Scientist: The target is Immunity protein 42 from Pseudomonadota: MRNIGFSGGSSTKELGTVNDVVLFFECLKLFVEQKYPEQNWHLLTDRLYKRYLRQEEIEDAKAQMEQVRQLFMNLPSSSVEWGTVSLANVEESRLDLSFPMLSDVFFRYFDAFSYCIESAKVNYEEFKSYPDYKYEPVKIVITDMPLYMEDQYRSLEQYDALSPDDPPFWLR

The starting design is a 77-residue minibinder: MALKEFMKRLRDKYRDNVEDVDFGDDEEGDRIFDEIISEAKDILEELLEESDDPIEREMIIDFFHGFVRVVERKKNR

The two are predicted to dock like this:
């Protein structure tokens, strides 16, 4: 299994294995999206999960991720049937399921996301006036050295071109 | 804050030493690039000595790498 992280601006923060990252988003869908279906979670469940966050989307995505964290603070980790959640593989997982609350199990994800949001904001505000600046959005990336280099050559248009049925590039 | 001072120092360096430079596609262009990055790294080390906050220090280092990429894009135009 390859290692996955969030990137944003000039920063990359590691999260864990592919299965761990998929599990985070499955918990998000199960415990947040399904509970609050009248709210549009597309910024997290599609833009972040599969594509990238546009600069104008990052404040709203930050607010939604804080909602997720707050909801996970009230969910005991023992209430999740880890063996029945899709793609759960305990032997390859880097999650510490002994943490009492789900927000604690996934604390690295919330910290990494906040960091990458801030990095993207700072980089955009400072470098946007530079003639050769190229926007570096918040997205999910492969962090393993050989695959990391291949992942870095993808353009934002390639992310936008993914169909609803295509898996994220980091899941392949 | 050390991060804001670092960003200002690199902004000034880009204006003064990068913006109007015509890098060659040769050893001289590589030498000019290396000198610019080395000088930016000296500024980085100075500002890291002035910061005790681990998060701020990490962001300063990350921003330095962002600056390197901007200069690389300029060099390769």
């Amino acid at each position: 299994m390859r290692n996955i992280g969030f990137s944003g601006g000039s920063s990359t923060k590691e999260l864990g294995t592919v299965n761990d990252v998929v599990l985070f988003f499955e918990c998000l869908k199960l415990f947040v999206e399904q509970k609050y279906p009248e709210q549009n979670w597309h910024l997290l469940t599609d833009r972040l999960y599969k594509r990238y966050l546009r600069q104008e989307e990052i404040e709203d995505a930050k607010a939604q991720m804080e909602q997720v964290r707050q909801l996970f603070m009230n969910l005991p980790s023992s209430s999740v049937e880890w063996g029945t959640v899709s793609l759960a593989n305990v032997e390859e997982s880097r999650l510490d399921l002994s943490f009492p609350m789900l927000s604690d199990v996934f604390f690295r994800y919330f910290d990494a996301f906040s960091y990458c949001i801030e990095s993207a904001k700072v980089n955009y505000e400072e470098f946007k006036s530079y003639p050769d600046y190229k926007y570096e959005p918040v997205k999910i990336v492969i962090t393993d050295m050989p695959l990391y280099m291949e992942d870095q050559y993808r353009s934002l248009e390639q992310y936008d071109a993914l169909s609803p049925d295509d898996p994220p590039f980091w899941l392949r | 804050m050390a991060l804001k001072e670092f960003m200002k120092r690199l902004r000034d360096k880009y204006r003064d030493n990068v913006e109007d430079v015509d890098f060659g596609d040769d050893e001289e262009g590589d030498r000019i690039f290396d000198e610019i990055i080395s000088e930016a790294k000296d500024i980085l080390e100075e500002l890291l000595e002035e910061s005790d906050d681990p998060i701020e220090r990490e962001m300063i280092i990350d921003f330095f790498h962002g600056f390197v990429r901007v200069v690389e894009r300029k060099k390769n135009r």

Where do they meet?

Colleague: The binder's first and third helices face a helical stretch of the target from Tyr115 to Phe127, the following loop from Tyr130 to Glu136, and a patch from Gly9 to Lys13. All structures and binding outcomes here are computational estimates, not measurements.

Scientist: We begin with the starting sequence as the working design. One candidate changes Met59 to Phe and Phe63 to Leu, both in the third helix. Met59 rests on target Tyr115, Glu118 and Ser119, and Phe63 on target Glu126 and Phe127. What happens?

Colleague: Predicted binding is weaker. Leu63 adds target Val122 and Asn123, but Phe59 loses both packing and a backbone hydrogen bond with target Tyr115, as binder Asp62 loses its own bond there. That loosening may be the cost, though neither change is isolated.

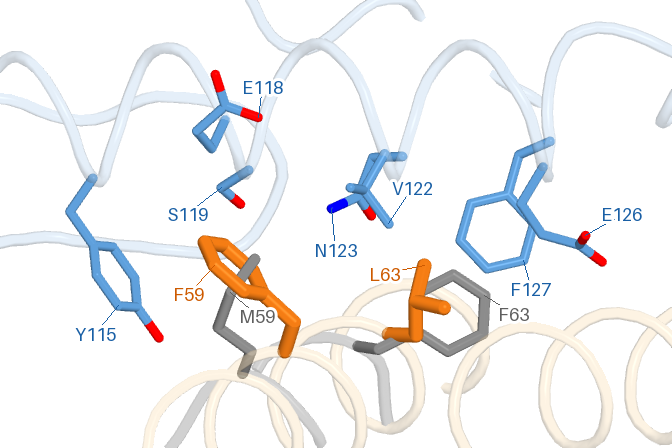
Met59 to Phe and Phe63 to Leu near target Tyr115 and Phe127, with old side chains gray, new ones orange and target residues blue. The close-ups each come from a single predicted structure, whose polar contacts are dashed; the discussion ignores those that don't recur across predictions.

Scientist: What about Glu39 to Gln with Gly66 to Ala? Glu39, in the second helix, has no lasting target contact, while Gly66, in the third, grazes target Ser10, Asn123 and Phe127.

Colleague: The pair is computed to be strongly unfavorable. Gln39 stays clear, Ala66 presses on target Phe127, and binder Arg69 leaves target Ser10. Perhaps even a methyl group crowds the helix, but Gln39 could contribute.

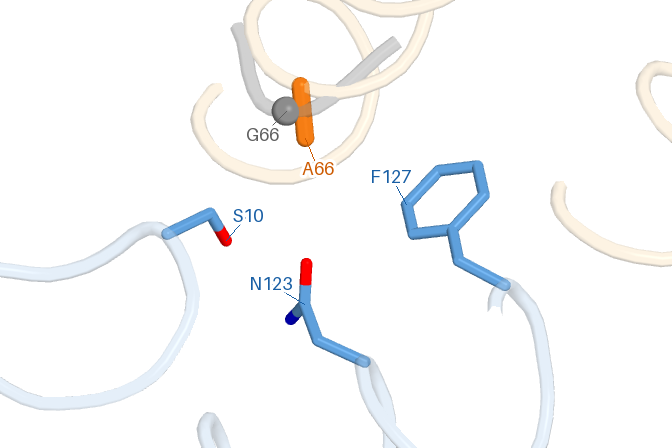
Gly66 to Ala beside target Ser10, Asn123 and Phe127.

Scientist: And Phe67 to Ala with Arg73 to Lys, in the third helix? Phe67 brushes target Phe127. Arg73 lies against target Lys134 and forms a salt bridge with Glu136.

Colleague: Predicted binding is far weaker, with no reliable placement of the binder. Alanine removes a ring that may support the helix, and lysine keeps the charge with less reach. Either could matter.

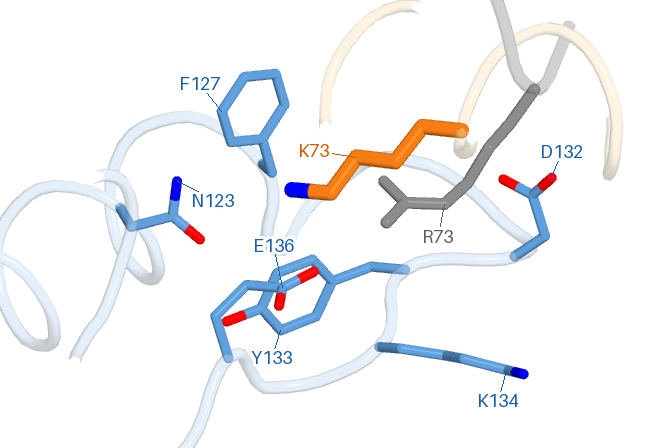
Arg73 to Lys near target Lys134 and Glu136.

Scientist: Suppose the only change is Arg73 to Asn, at that same contact with target Lys134 and Glu136.

Colleague: That is predicted to impair binding. Asn73 still touches Lys134 and hydrogen-bonds to the backbone of target Asp132, but the salt bridge disappears. A short, neutral amide apparently cannot make up for it.

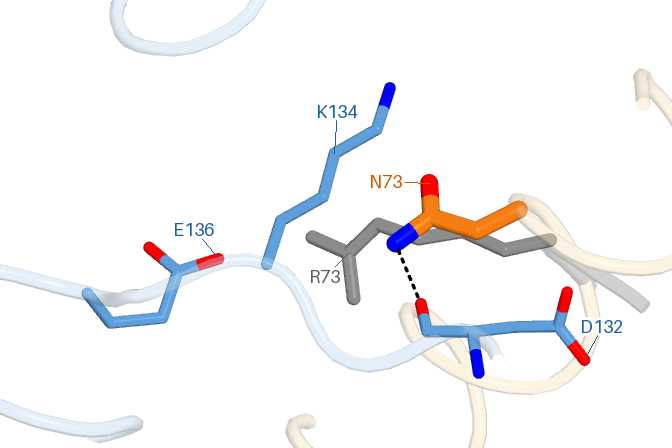
Arg73 to Asn with target Asp132, Lys134 and Glu136.

Scientist: How does Met59 to Gly fare, where methionine covers target Tyr115, Glu118 and Ser119?

Colleague: It is predicted to diminish binding sharply, and the complex becomes uncertain. Glycine offers no side chain to pack and makes helices more flexible, so both fit and shape probably suffer.

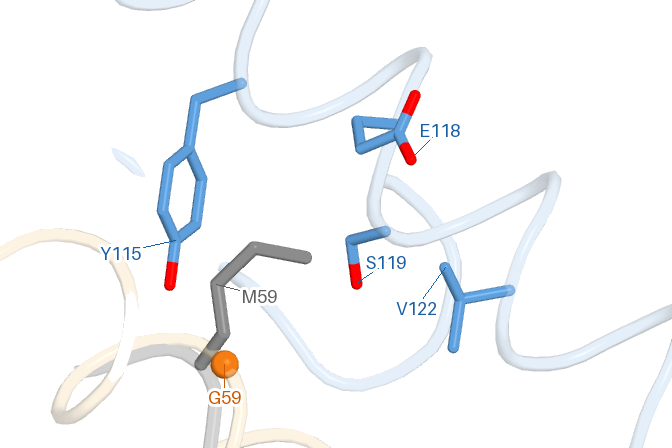
Met59 to Gly, overlaid on the earlier pose, near target Tyr115, Glu118 and Ser119.

Scientist: Take Glu58 to Met with Lys74 to Ile, toward opposite ends of the third helix. Glu58 pairs with target Lys13 and leans on Tyr115, while Lys74 touches target Asp132.

Colleague: Together they are computed to be highly unfavorable, leaving no dependable binding arrangement. Each puts a nonpolar group where a charge faced its opposite. That is a plausible cause, though their shares are unknown.

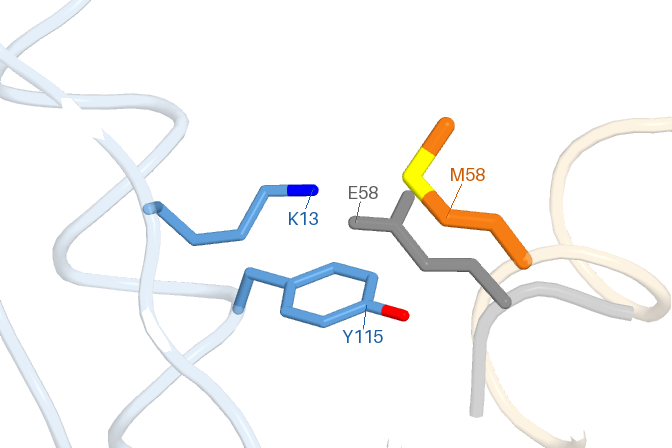
Glu58 to Met beside target Lys13 and Tyr115.

Scientist: In the first helix, Arg11 forms a salt bridge with target Glu126. What does Arg11 to Leu do?

Colleague: Predicted binding is much weaker, and the binder's position is unresolved. Leucine suits a helix but cannot pair with a carboxylate, which suggests this charge helps anchor the binder.

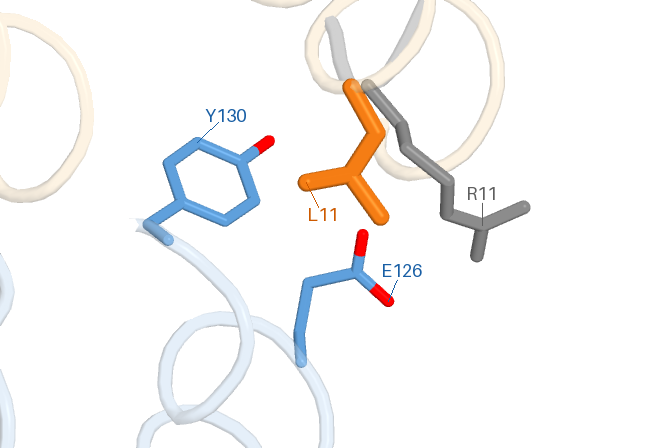
Arg11 to Leu, overlaid on the earlier pose, near target Glu126 and Tyr130.

Scientist: Consider Leu10 to Lys with Arg77 to Glu. Leu10, in the first helix, just skims target Tyr130. Arg77, at the binder's tail, forms a salt bridge with target Asp132.

Colleague: This candidate is predicted to impair binding severely and yields no trustworthy complex. Glu77 would repel Asp132, and Lys10 may disturb the binder's hydrophobic packing. The two effects cannot be separated.

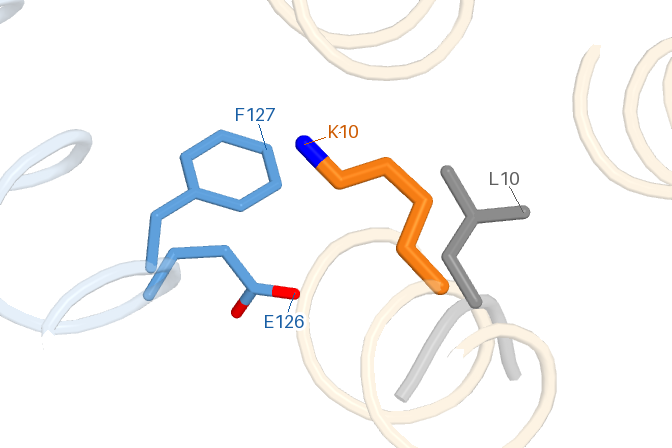
Leu10 to Lys near target Glu126 and Phe127.

Scientist: What about Met7 to His with Arg77 to Asn? Met7, in the first helix, sits against target Val122 and Glu126, and Arg77 has its bridge to target Asp132.

Colleague: Predicted binding is far weaker, with no clear docking position. A flexible nonpolar contact becomes a polar ring, and the tail loses its positive side chain. Both failed pairs involving Arg77 remove that bridge, but neither proves it responsible.

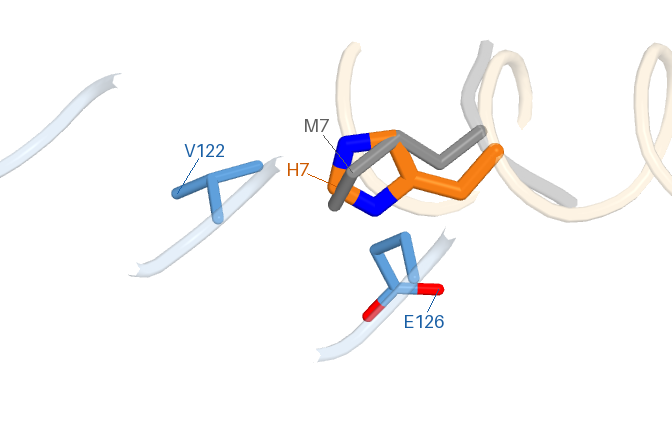
Met7 to His beside target Val122 and Glu126.

Scientist: Arg69, in the third helix, rests on target Ser10 and pairs with Glu136. How about Arg69 to Lys?

Colleague: It is computed to be unfavorable. Lys69 only grazes target Gly9 and Ser10, and the salt bridge is gone. Positive charge alone seems insufficient without arginine's longer reach and broad tip.

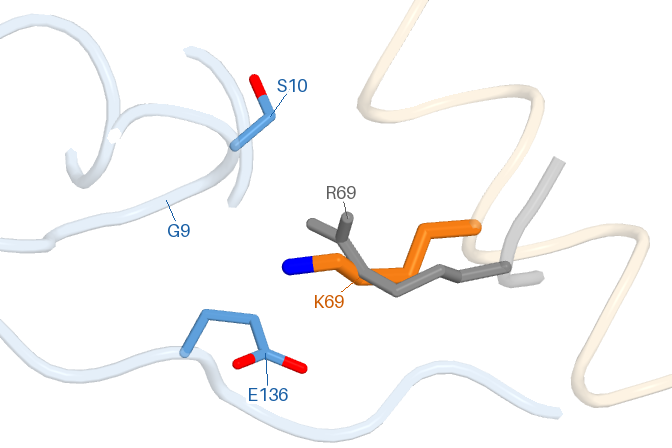
Arg69 to Lys with target Gly9, Ser10 and Glu136.

Scientist: And Met59 to His, on the surface formed by target Tyr115, Glu118 and Ser119?

Colleague: The change is predicted to diminish binding. Yet His59 keeps all three contacts and the backbone hydrogen bond, and nearby binder residues gain others, so contacts don't explain this. Methionine's flexible, nonpolar chain may simply fit better than either ring or glycine.

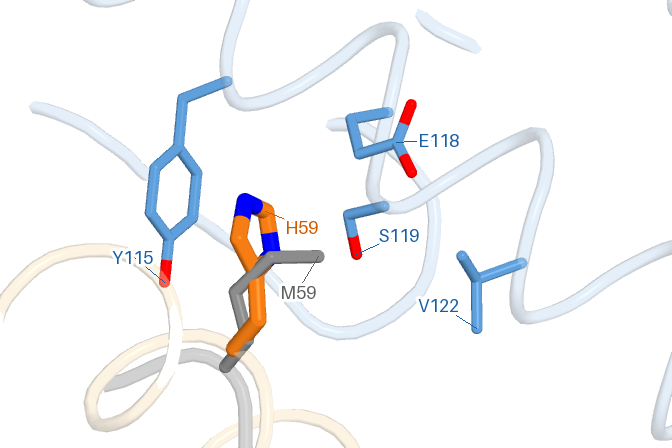
Met59 to His against target Tyr115, Glu118 and Ser119.

Scientist: Another candidate combines Leu10 to Phe with Asp62 to Glu. Leu10 lightly touches target Tyr130, while Asp62, in the third helix, hydrogen-bonds with target Ser10, Ser11 and Tyr115.

Colleague: Predicted binding is much weaker, and no convincing complex emerges. Hydrogen bonds depend on geometry, so glutamate's extra carbon could misalign the network. The bulkier Phe10 might also be responsible.

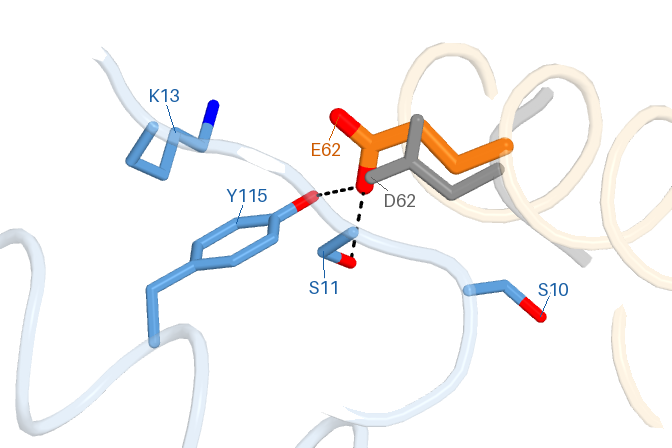
Asp62 to Glu among target Ser10, Ser11, Lys13 and Tyr115.

Scientist: What of Phe67 to Glu alone, where the ring makes only glancing contact with target Phe127?

Colleague: That is computed to be very unfavorable, and the binder has no reliable placement. A charge probably sits poorly in these aromatic surroundings. Even a residue with little direct contact may support the interface.

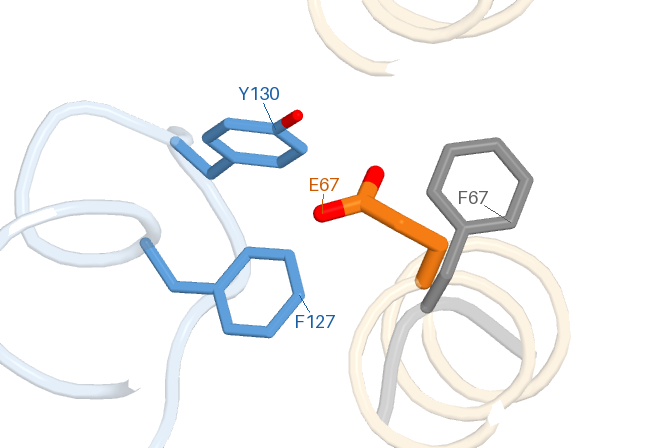
Phe67 to Glu, overlaid on the earlier pose, near target Phe127 and Tyr130.

Scientist: Val70, in the third helix, nestles against target Phe127 and Tyr130. What does Val70 to Ile do?

Colleague: It is predicted to boost binding greatly, and this becomes the working design. Ile70 keeps both contacts and reaches target Asp132 and Tyr133. Binder Ile55 also meets target Tyr115, and binder Phe63 meets target Val122. The added carbon likely fills spare room among the aromatic rings while preserving valine's branched, nonpolar character.

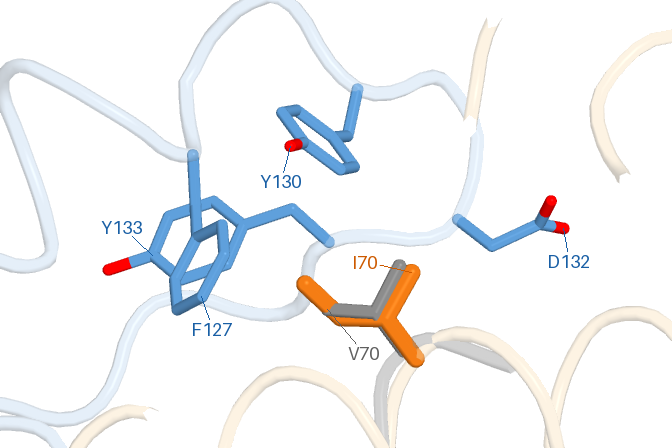
Val70 to Ile with target Phe127, Tyr130, Asp132 and Tyr133.

Scientist: With Ile70 in place, how does Arg73 to Asn fare? The arginine still touches target Lys134 and pairs with Glu136.

Colleague: Predicted binding is far weaker than the working design's. Asn73 again trades the salt bridge for a hydrogen bond to the backbone of target Asp132, and binder Met59 loses target Ser119. The extra packing from Ile70 apparently does not make arginine dispensable.

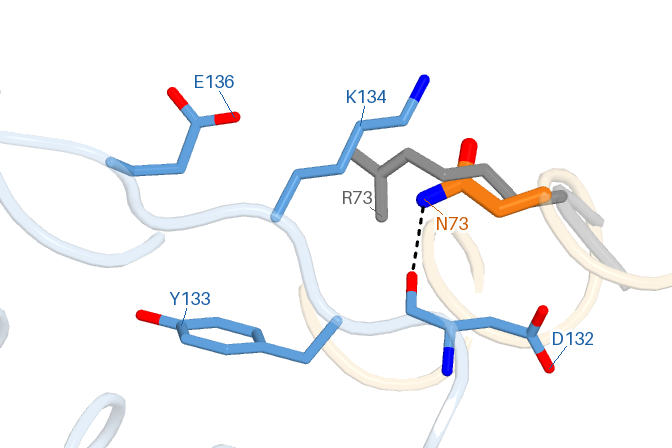
Arg73 to Asn near target Asp132, Tyr133, Lys134 and Glu136.

Scientist: How about Arg15 to Lys with Phe67 to Tyr? Arg15, in the first helix, has no persistent target contact. In the working design, Phe67 lies against target Tyr130.

Colleague: The pair is predicted to improve binding, and both changes join Ile70 in the working design. Tyr67 contacts target Phe127 and Tyr130, Lys15 stays clear, and binder Glu58 gains a backbone hydrogen bond with target Tyr115. Retaining an aromatic ring while broadening its contact may help, although Lys15 could contribute indirectly.

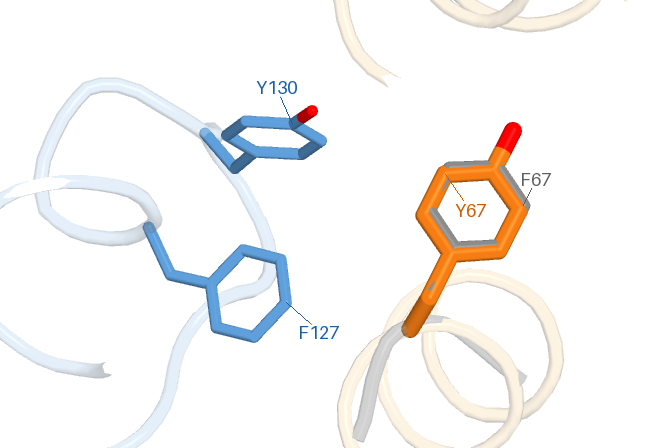
Phe67 to Tyr beside target Phe127 and Tyr130.

Scientist: The binder's own Lys13, in the first helix, makes no regular contact with the target. What about Lys13 to Tyr?

Colleague: Predicted binding is essentially unchanged, so the working design keeps lysine. Tyr13 finds no partner either, which probably explains why such different chemistry is tolerated.

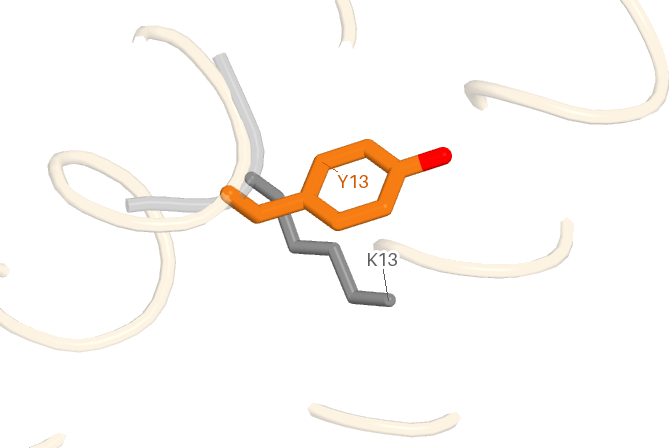
Binder Lys13 to Tyr, with no target residue close enough to be drawn.

Scientist: And Tyr14 to Ile? That first-helix ring rests on target Tyr130.

Colleague: It is computed to be strongly unfavorable. The binder shifts, and Ile14 meets target Phe127 instead. Binder Glu58 and Asp62 lose their backbone hydrogen bonds with target Tyr115 and Ser10, respectively. The ring seems to help position the whole interface.

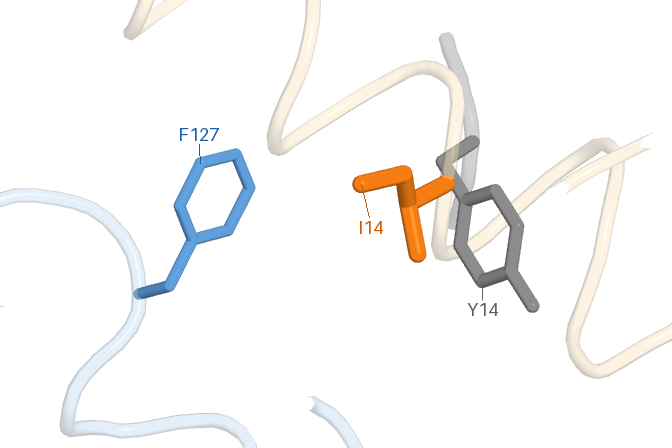
Tyr14 to Ile near target Phe127, with the old binder overlaid on the new pose.

Scientist: Which design comes out best overall?

Colleague: The one carrying Val70 to Ile, Arg15 to Lys and Phe67 to Tyr. Its modelled interface is confident, and predicted binding is far stronger than at the start. Its sequence is: MALKEFMKRLRDKYKDNVEDVDFGDDEEGDRIFDEIISEAKDILEELLEESDDPIEREMIIDFFHGYVRIVERKKNR

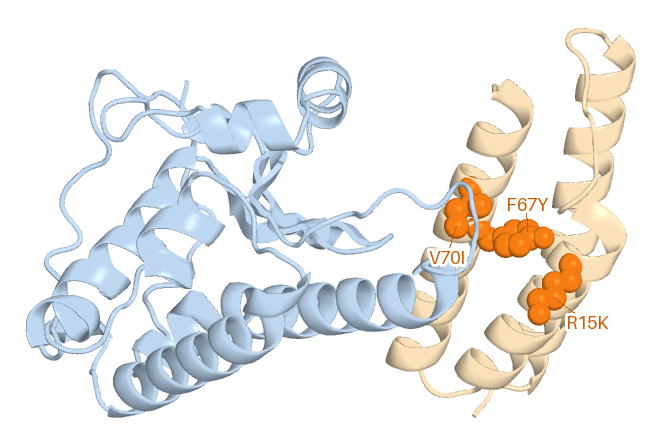
The final complex, with the target pale blue, the binder pale orange and side chains that differ from the start as orange spheres.

Scientist: So what does this target want from a binder?

Colleague: The predictions favor close hydrophobic packing around target Phe127 and Tyr130, with isoleucine at binder position 70 and aromatic rings at 14 and 67. They prefer methionine at binder position 59, against target Tyr115. They also favor binder Arg11 facing target Glu126, and binder Arg69 and Arg73 by the target loop, although only Arg69 retains its bridge to target Glu136 in the final model.

Binder Met7, Leu10, Glu58, Asp62, Phe63, Gly66, Lys74 and Arg77 look worth keeping, with less certainty because each was changed only in a pair. The predictions argue against shortening or neutralizing the interface arginines, putting glycine or a ring at binder position 59, replacing the ring of Tyr14, or introducing a negative charge at 67.